# Changing a minibinder against human ADP-sugar pyrophosphatase

Target, human ADP-sugar pyrophosphatase: MESQEPTESSQNGKQYIISEELISEGKWVKLEKTTYMDPTGKTRTWESVKRTTRKEQTADGVAVIPVLQRTLHYECIVLVKQFRPPMGGYCIEFPAGLIDDGETPEAAALRELEEETGYKGDIAECSPAVCMDPGLSNCTIHIVTVTINGDDAENARPKPKPGDGEFVEVISLPKNDLLQRLDALVAEEHLTVDARVYSYALALKHANAKPFEVPFLKF

Starting binder: KRERIRDFPFYDFRLDEIDKMDFSFLSPENREFLRALYDGDEEYDFDEFIEKKQDLVKALKEHR

Folding the sequences together gives this model.
Amino acid sequence: MESQEPTESSQNGKQYIISEELISEGKWVKLEKTTYMDPTGKTRTWESVKRTTRKEQTADGVAVIPVLQRTLHYECIVLVKQFRPPMGGYCIEFPAGLIDDGETPEAAALRELEEETGYKGDIAECSPAVCMDPGLSNCTIHIVTVTINGDDAENARPKPKPGDGEFVEVISLPKNDLLQRLDALVAEEHLTVDARVYSYALALKHANAKPFEVPFLKF
Amino acid sequence: KRERIRDFPFYDFRLDEIDKMDFSFLSPENREFLRALYDGDEEYDFDEFIEKKQDLVKALKEHR
Repeated sequence: MESQEPTESSQNGKQYIISEELISEGKWVKLEKTTYMDPTGKTRTWESVKRTTRKEQTADGVAVIPVLQRTLHYECIVLVKQFRPPMGGYCIEFPAGLIDDGETPEAAALRELEEETGYKGDIAECSPAVCMDPGLSNCTIHIVTVTINGDDAENARPKPKPGDGEFVEVISLPKNDLLQRLDALVAEEHLTVDARVYSYALALKHANAKPFEVPFLKF
Repeated sequence: KRERIRDFPFYDFRLDEIDKMDFSFLSPENREFLRALYDGDEEYDFDEFIEKKQDLVKALKEHR
């Protein structure tokens, strides 16, 4: 630990990690017992999940917001549908994957997008590392916005290049009606939508709402 | 394989805006294809569809 140790006056009521003990380790994830100090001066424990694959990357992985732009089409968000063993069912997600050792988040985003969807895109922006589910795990991602020129010949017939054991369906939905289209898919197929995808769709809906419209005041 | 345009994956053309635009500058072939997009009933092989769509897009961009 390279940080300056806190002074006695700075530790008053502060929370910090005391120790981490391995409980169990698989090939890809490990479960730890985290001991920490609460603000009352009592030690407490937490069961924490971590990936075994993080090394010097700025985050564990990337999630890609792929904006498909084609003349005569509404802008679309490119999503993927895949079976997720932990959910026991199919989920609709942004294209995503782990960042390889020595790979930038931007490079990982473009690589994962092409592998899972066949589209070749251009980086628009990259977020700082953000947490995924911090009450459970220390997993972090970069959220990378990518534009896709759908008029380009290279994107006319995208051919996914799934890895061994990957079975991914590509679903493009209009950005201007994303939430309603996601809800319709769930009603038809009993799918689960990833929280990040659903939050994105909600934000688009909220951004288009007029300031004085409230749902319960409709005629 | 030939399918109706409306049955292609990702059929989401801006039909409400297409109906309002002036396309008198387009060739007869491009206007016919644009009408087919609007109607959705004409059948195309996917490669044929992409080729015709690229021709239309080129003409639209060159007019601007």

All structures and binding outcomes here are computational estimates, and none has been measured.

## D16Y and F46W

What is your best estimate: do the binder changes D16Y and F46W strengthen, weaken or preserve binding? They leave it equally poor, by this prediction. With or without these changes in helices 1 and 3, the binder has no reliable placement on the target. The starting design remains the incumbent.

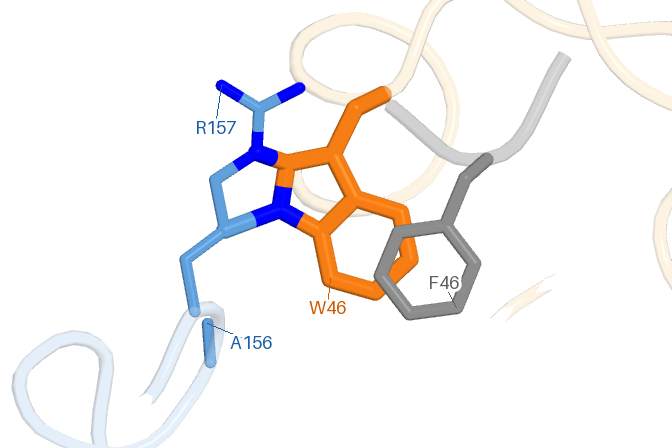
F46W is shown with the old side chain gray, the new one orange, and target A156 and R157 blue. Each close-up shows one of several predicted models, with close polar atoms joined by dashes; the text counts only contacts that most of the models share.

## P9D and F10D

Is the P9D, F10D variant better than the incumbent, worse, or the same? Slightly better, as predicted. The binder now adopts a credible pose, with loop residue D10 forming a salt bridge to target R70 and D9 finding no lasting partner. Charge pairing plausibly helps, though neither change is tested alone. Both carry forward.

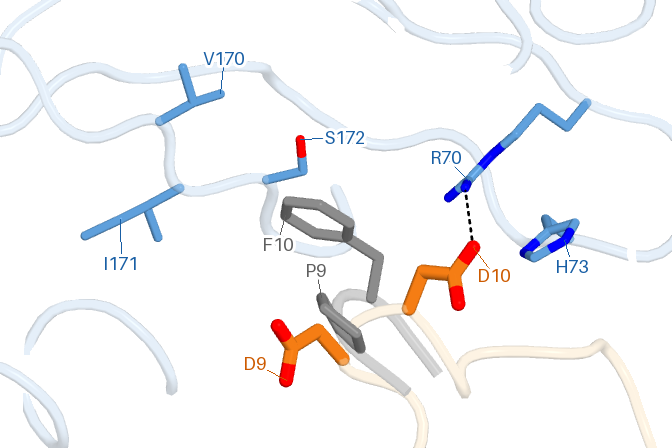
P9D and F10D appear with target R70, H73 and V170 through S172.

## Y11F and K53F

Does the Y11F, K53F variant gain or lose affinity? It loses predicted affinity, and the incumbent stays. Beforehand, binder Y11 has no steady partner, while K53 in helix 3 hydrogen-bonds to target H73 and lies near the like-charged R70. Afterward, the pose is too uncertain for contacts to explain the loss.

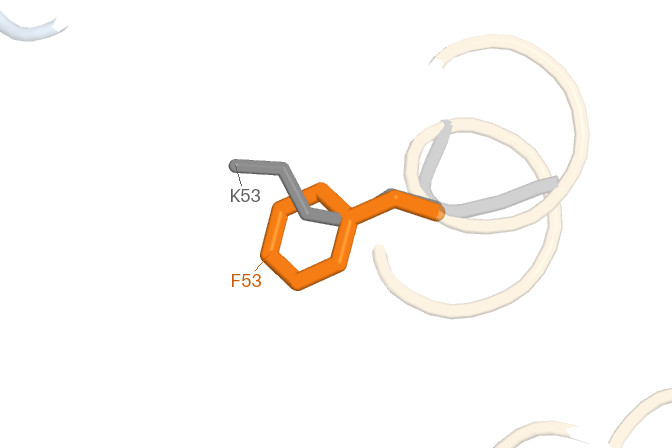
K53F is shown with the old binder overlaid on the new pose and no target residue close enough to draw.

## D12L

Would D12L help or hurt the interaction? Help, the prediction says. Binder D12 forms a salt bridge to target R70, a hydrogen bond to H73 and a backbone hydrogen bond with Y74. Leucine instead rests against target L72 and H73.

The pose shifts: binder D9 now reaches target H73, D10 trades its salt bridge with target R70 for a backbone hydrogen bond, and R14 leaves target L72. Covering nonpolar surface seems worth more here than the polar bonds surrendered. L12 is kept.

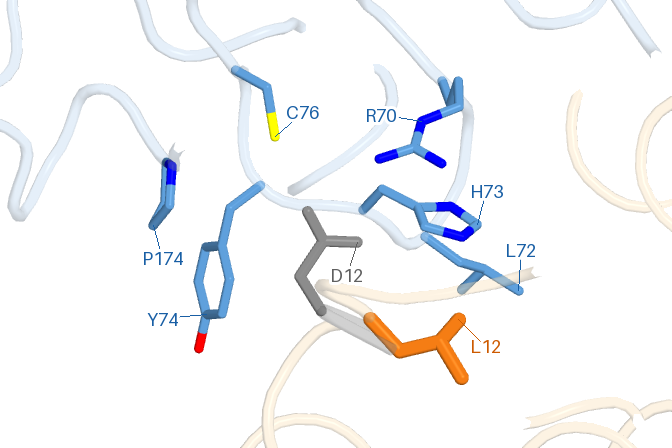
D12L appears with target R70, L72, H73, Y74, C76 and P174.

## Y11F and F13L

What is the binding outcome of Y11F with F13L? A large predicted reduction. In the incumbent, Y11 pairs backbones with target Y74, lies against C76 and P174, and hydrogen-bonds to the S172 backbone. Binder F13 pairs backbones with target L72 and touches L72 through Y74. The variant cannot be placed reliably, so the cause is unclear, and it is dropped.

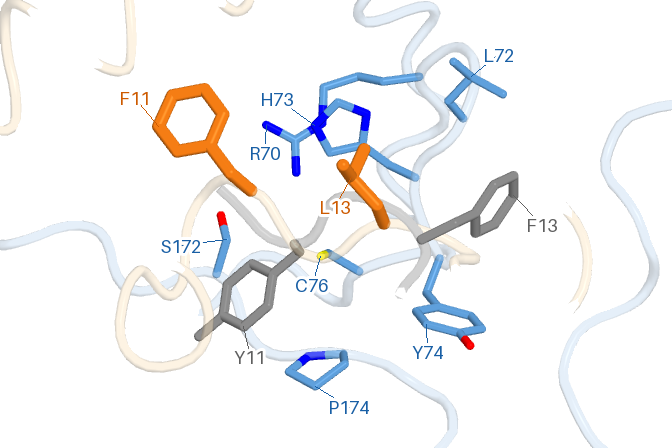
Y11F and F13L appear with target residues including L72, Y74, C76, S172 and P174.

## F13Y and F23D

True or false: F13Y with F23D makes a weaker binder? False; predicted binding barely shifts. Binder Y13 gains a hydrogen bond to target H73 but loses the backbone bond with L72 and the contact with Y74. As the pose moves, binder L12 pairs backbones with target Y74, so gains may offset losses. Binder position 23 stays unengaged, and the incumbent stands.

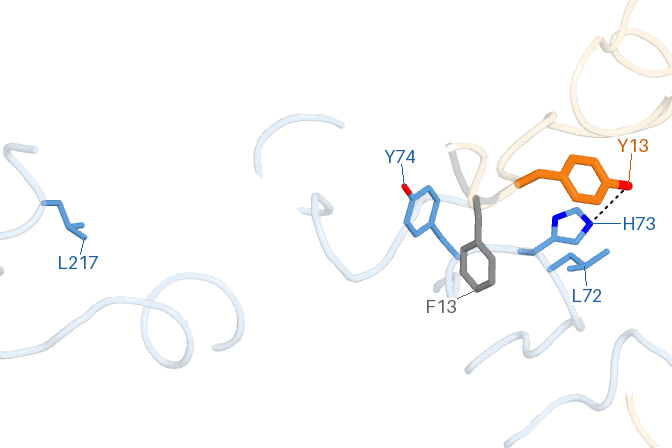
F13Y appears with target L72, H73, Y74 and L217.

## Y11F and L15K

Would you estimate that Y11F with L15K strengthens, weakens or preserves binding? Strengthens it slightly, by this estimate. Lacking the hydroxyl, binder F11 loses the bond to target S172 but keeps the Y74 backbone pairing and the packing against C76 and P174. Position 15 in helix 1 has no steady target partner either way. The hydroxyl looks dispensable, although the contacts do not explain the gain. Both changes are kept.

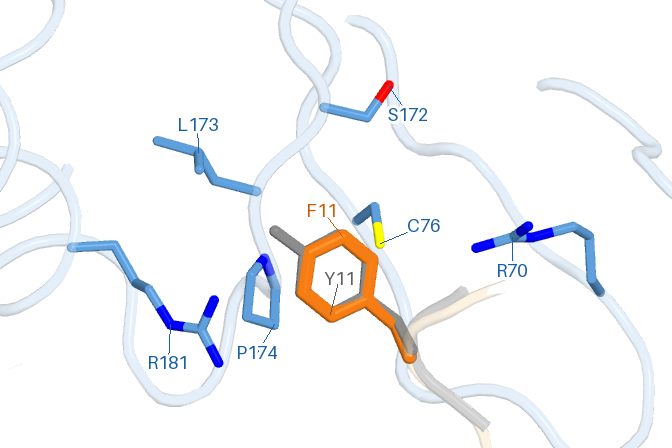
Y11F appears with target residues including C76, S172 and P174.

## F13L and K53F

Is the F13L, K53F variant better, worse, or the same? Better, as computed, and it becomes the incumbent. Binder L13 retains phenylalanine's contacts with target L72 through Y74, while F53 replaces a hydrogen bond to target H73 with packing, which suits two rings. Each change also appears in an earlier losing pair, so its effect probably depends on the surrounding sequence and pose.

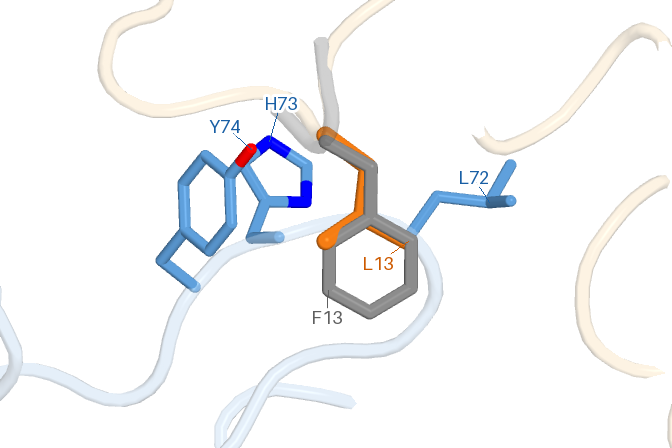
F13L appears with target L72, H73 and Y74.

## L12M and V57N

Does L12M with V57N gain or lose affinity? It loses a great deal of predicted affinity and is set aside. Binder M12 touches target H73 but no longer L72. In helix 3, N57 still meets target T71 but hydrogen-bonds to D151 instead of packing against it. Despite added contacts elsewhere, losing the fit of either branched nonpolar side chain may be costly.

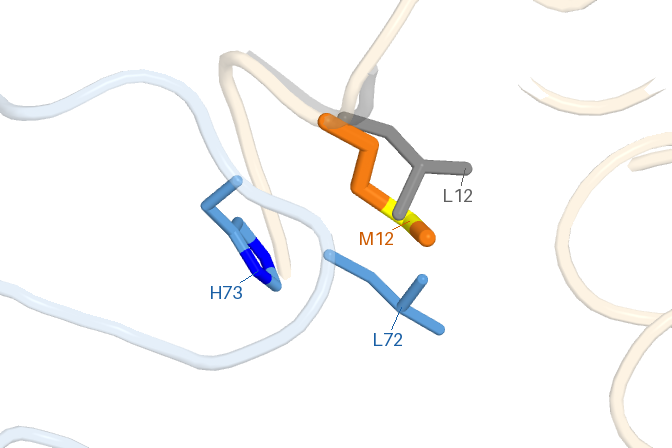
L12M appears with target L72 and H73.

## D10L and F46V

Would D10L with F46V help or hurt? Hurt badly, by prediction, so the incumbent stays. Binder D10 grazes target R70 and H73, whereas leucine brushes only H73. Binder V46 still meets target R157, but D9 loses its hold on target H73. Removing a charge or a broad ring may outweigh new contacts with target L217 and F219.

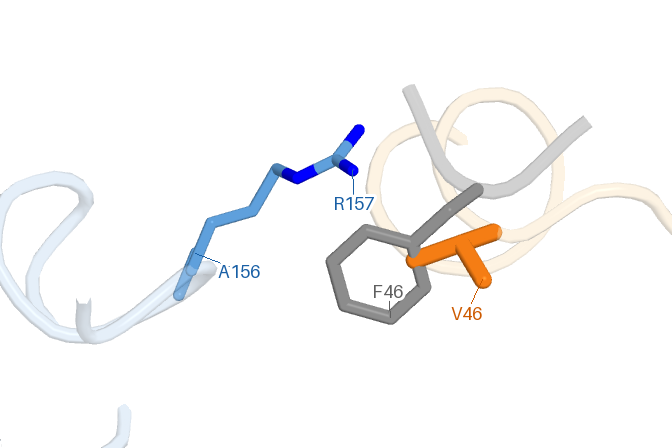
F46V appears with target A156 and R157.

## F11Y and L12T

What happens to binding with F11Y and L12T? A predicted reduction, and neither is kept. Binder Y11 makes the same contacts as F11, while the smaller, more polar T12 keeps target H73 but loses L72. That echoes L12M and suggests that reaching L72 matters, though neither variant isolates it.

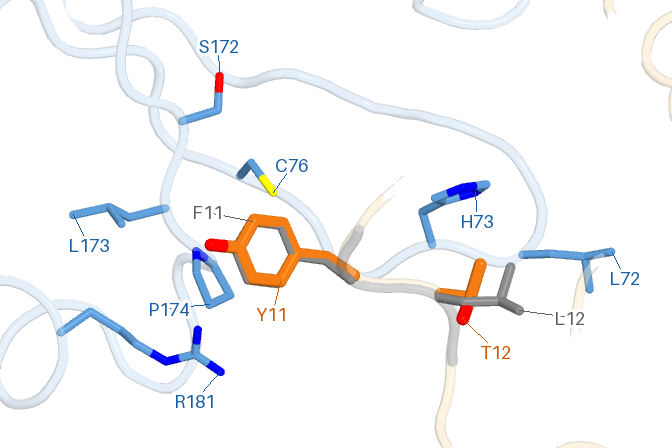
F11Y and L12T appear with target residues including L72, H73, C76 and P174.

## I50L and R64Q

True or false: I50L with R64Q weakens binding? False; it becomes slightly stronger, as modelled. Either side chain at binder position 50 rests on target A156, and the binder's last residue stays unengaged, so the contacts offer no clear explanation. Both changes carry forward.

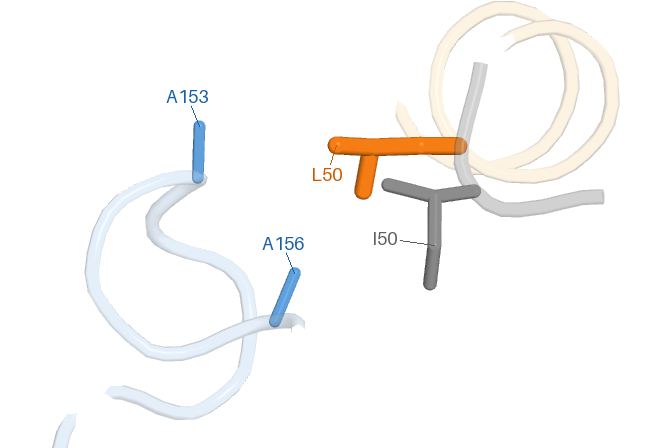
I50L appears with target A153 and A156.

## R14M and F46Q

Do you expect R14M with F46Q to strengthen, weaken or preserve binding? Weaken it greatly, by this estimate. Binder R14 contacts only target Y74; in a shifted pose, methionine reaches L72 through Y74, P215 and F216. However, binder Q46 keeps target R157 while losing A156, and binder D9 and D10 lose their hydrogen bonds to target H73 and R70. Those losses may outweigh the wider packing. The incumbent remains.

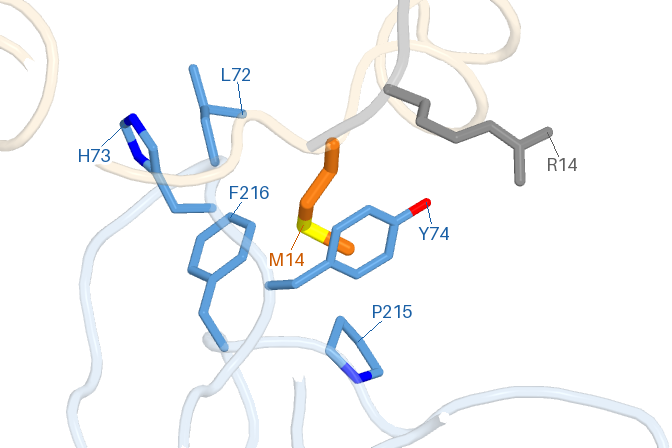
R14M appears with target L72 through Y74, P215 and F216, with the old binder overlaid on the new pose.

## R2K

Is the R2K variant better, worse, or the same? About the same, as predicted, and it is not adopted. Neither side chain steadily touches the target. Binder D9 loses a salt bridge to target R70, and binder E17 loses target Y74, at little apparent cost.

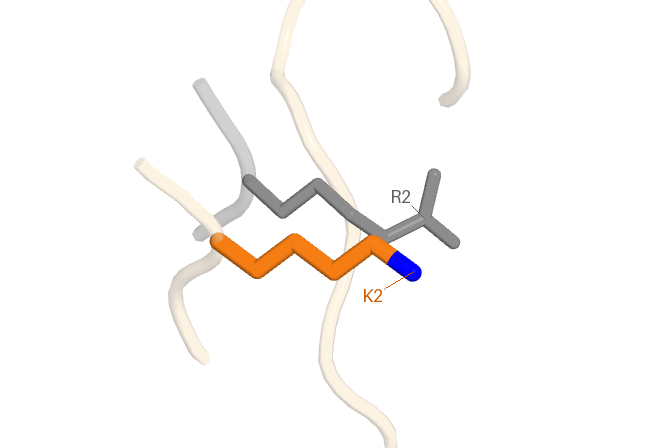
R2K is shown with no target residue close enough to draw.

## What this target wants

The best design overall carries P9D, F10D, Y11F, D12L, F13L, L15K, I50L, K53F and R64Q: KRERIRDFDDFLLRKDEIDKMDFSFLSPENREFLRALYDGDEEYDFDEFLEKFQDLVKALKEHQ

It is predicted to bind far better than the start, with moderate confidence in its interface.

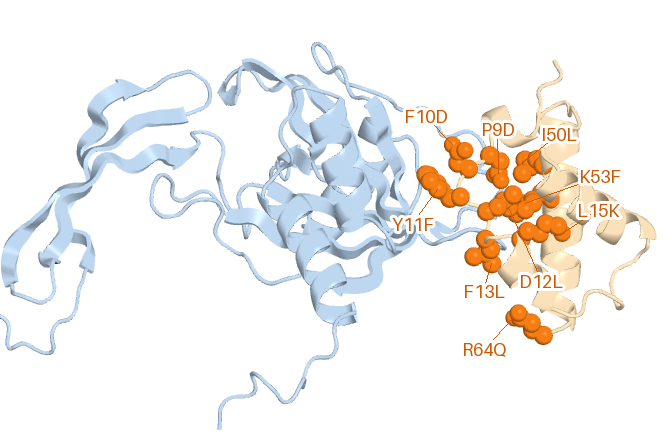
The final complex shows the target in pale blue, the binder in pale orange, and side chains changed from the start as orange spheres.

The predictions favor a binder loop that pairs backbones with target L72 and Y74 and covers nearby surface with nonpolar side chains. That means an aromatic ring at 11 against target C76 and P174, leucine at 12 against target L72 and H73, and leucine or phenylalanine at 13. Leucine 12 has the clearest support, since it helps as a lone change. Aspartates at 9 and 10 appear to suit target R70 and H73.

Along helix 3, the favored side chains are mostly nonpolar: F46 and L50 near target A156, F53 on target H73, V57 on target T71, and L60 on target L72. Binder K61 adds a salt bridge to target D151.

The predictions discourage replacing leucine at 12, losing the ring at 46, or introducing L10, M14 or N57, although these warnings rest largely on paired changes. Added contacts alone are a poor guide to predicted binding.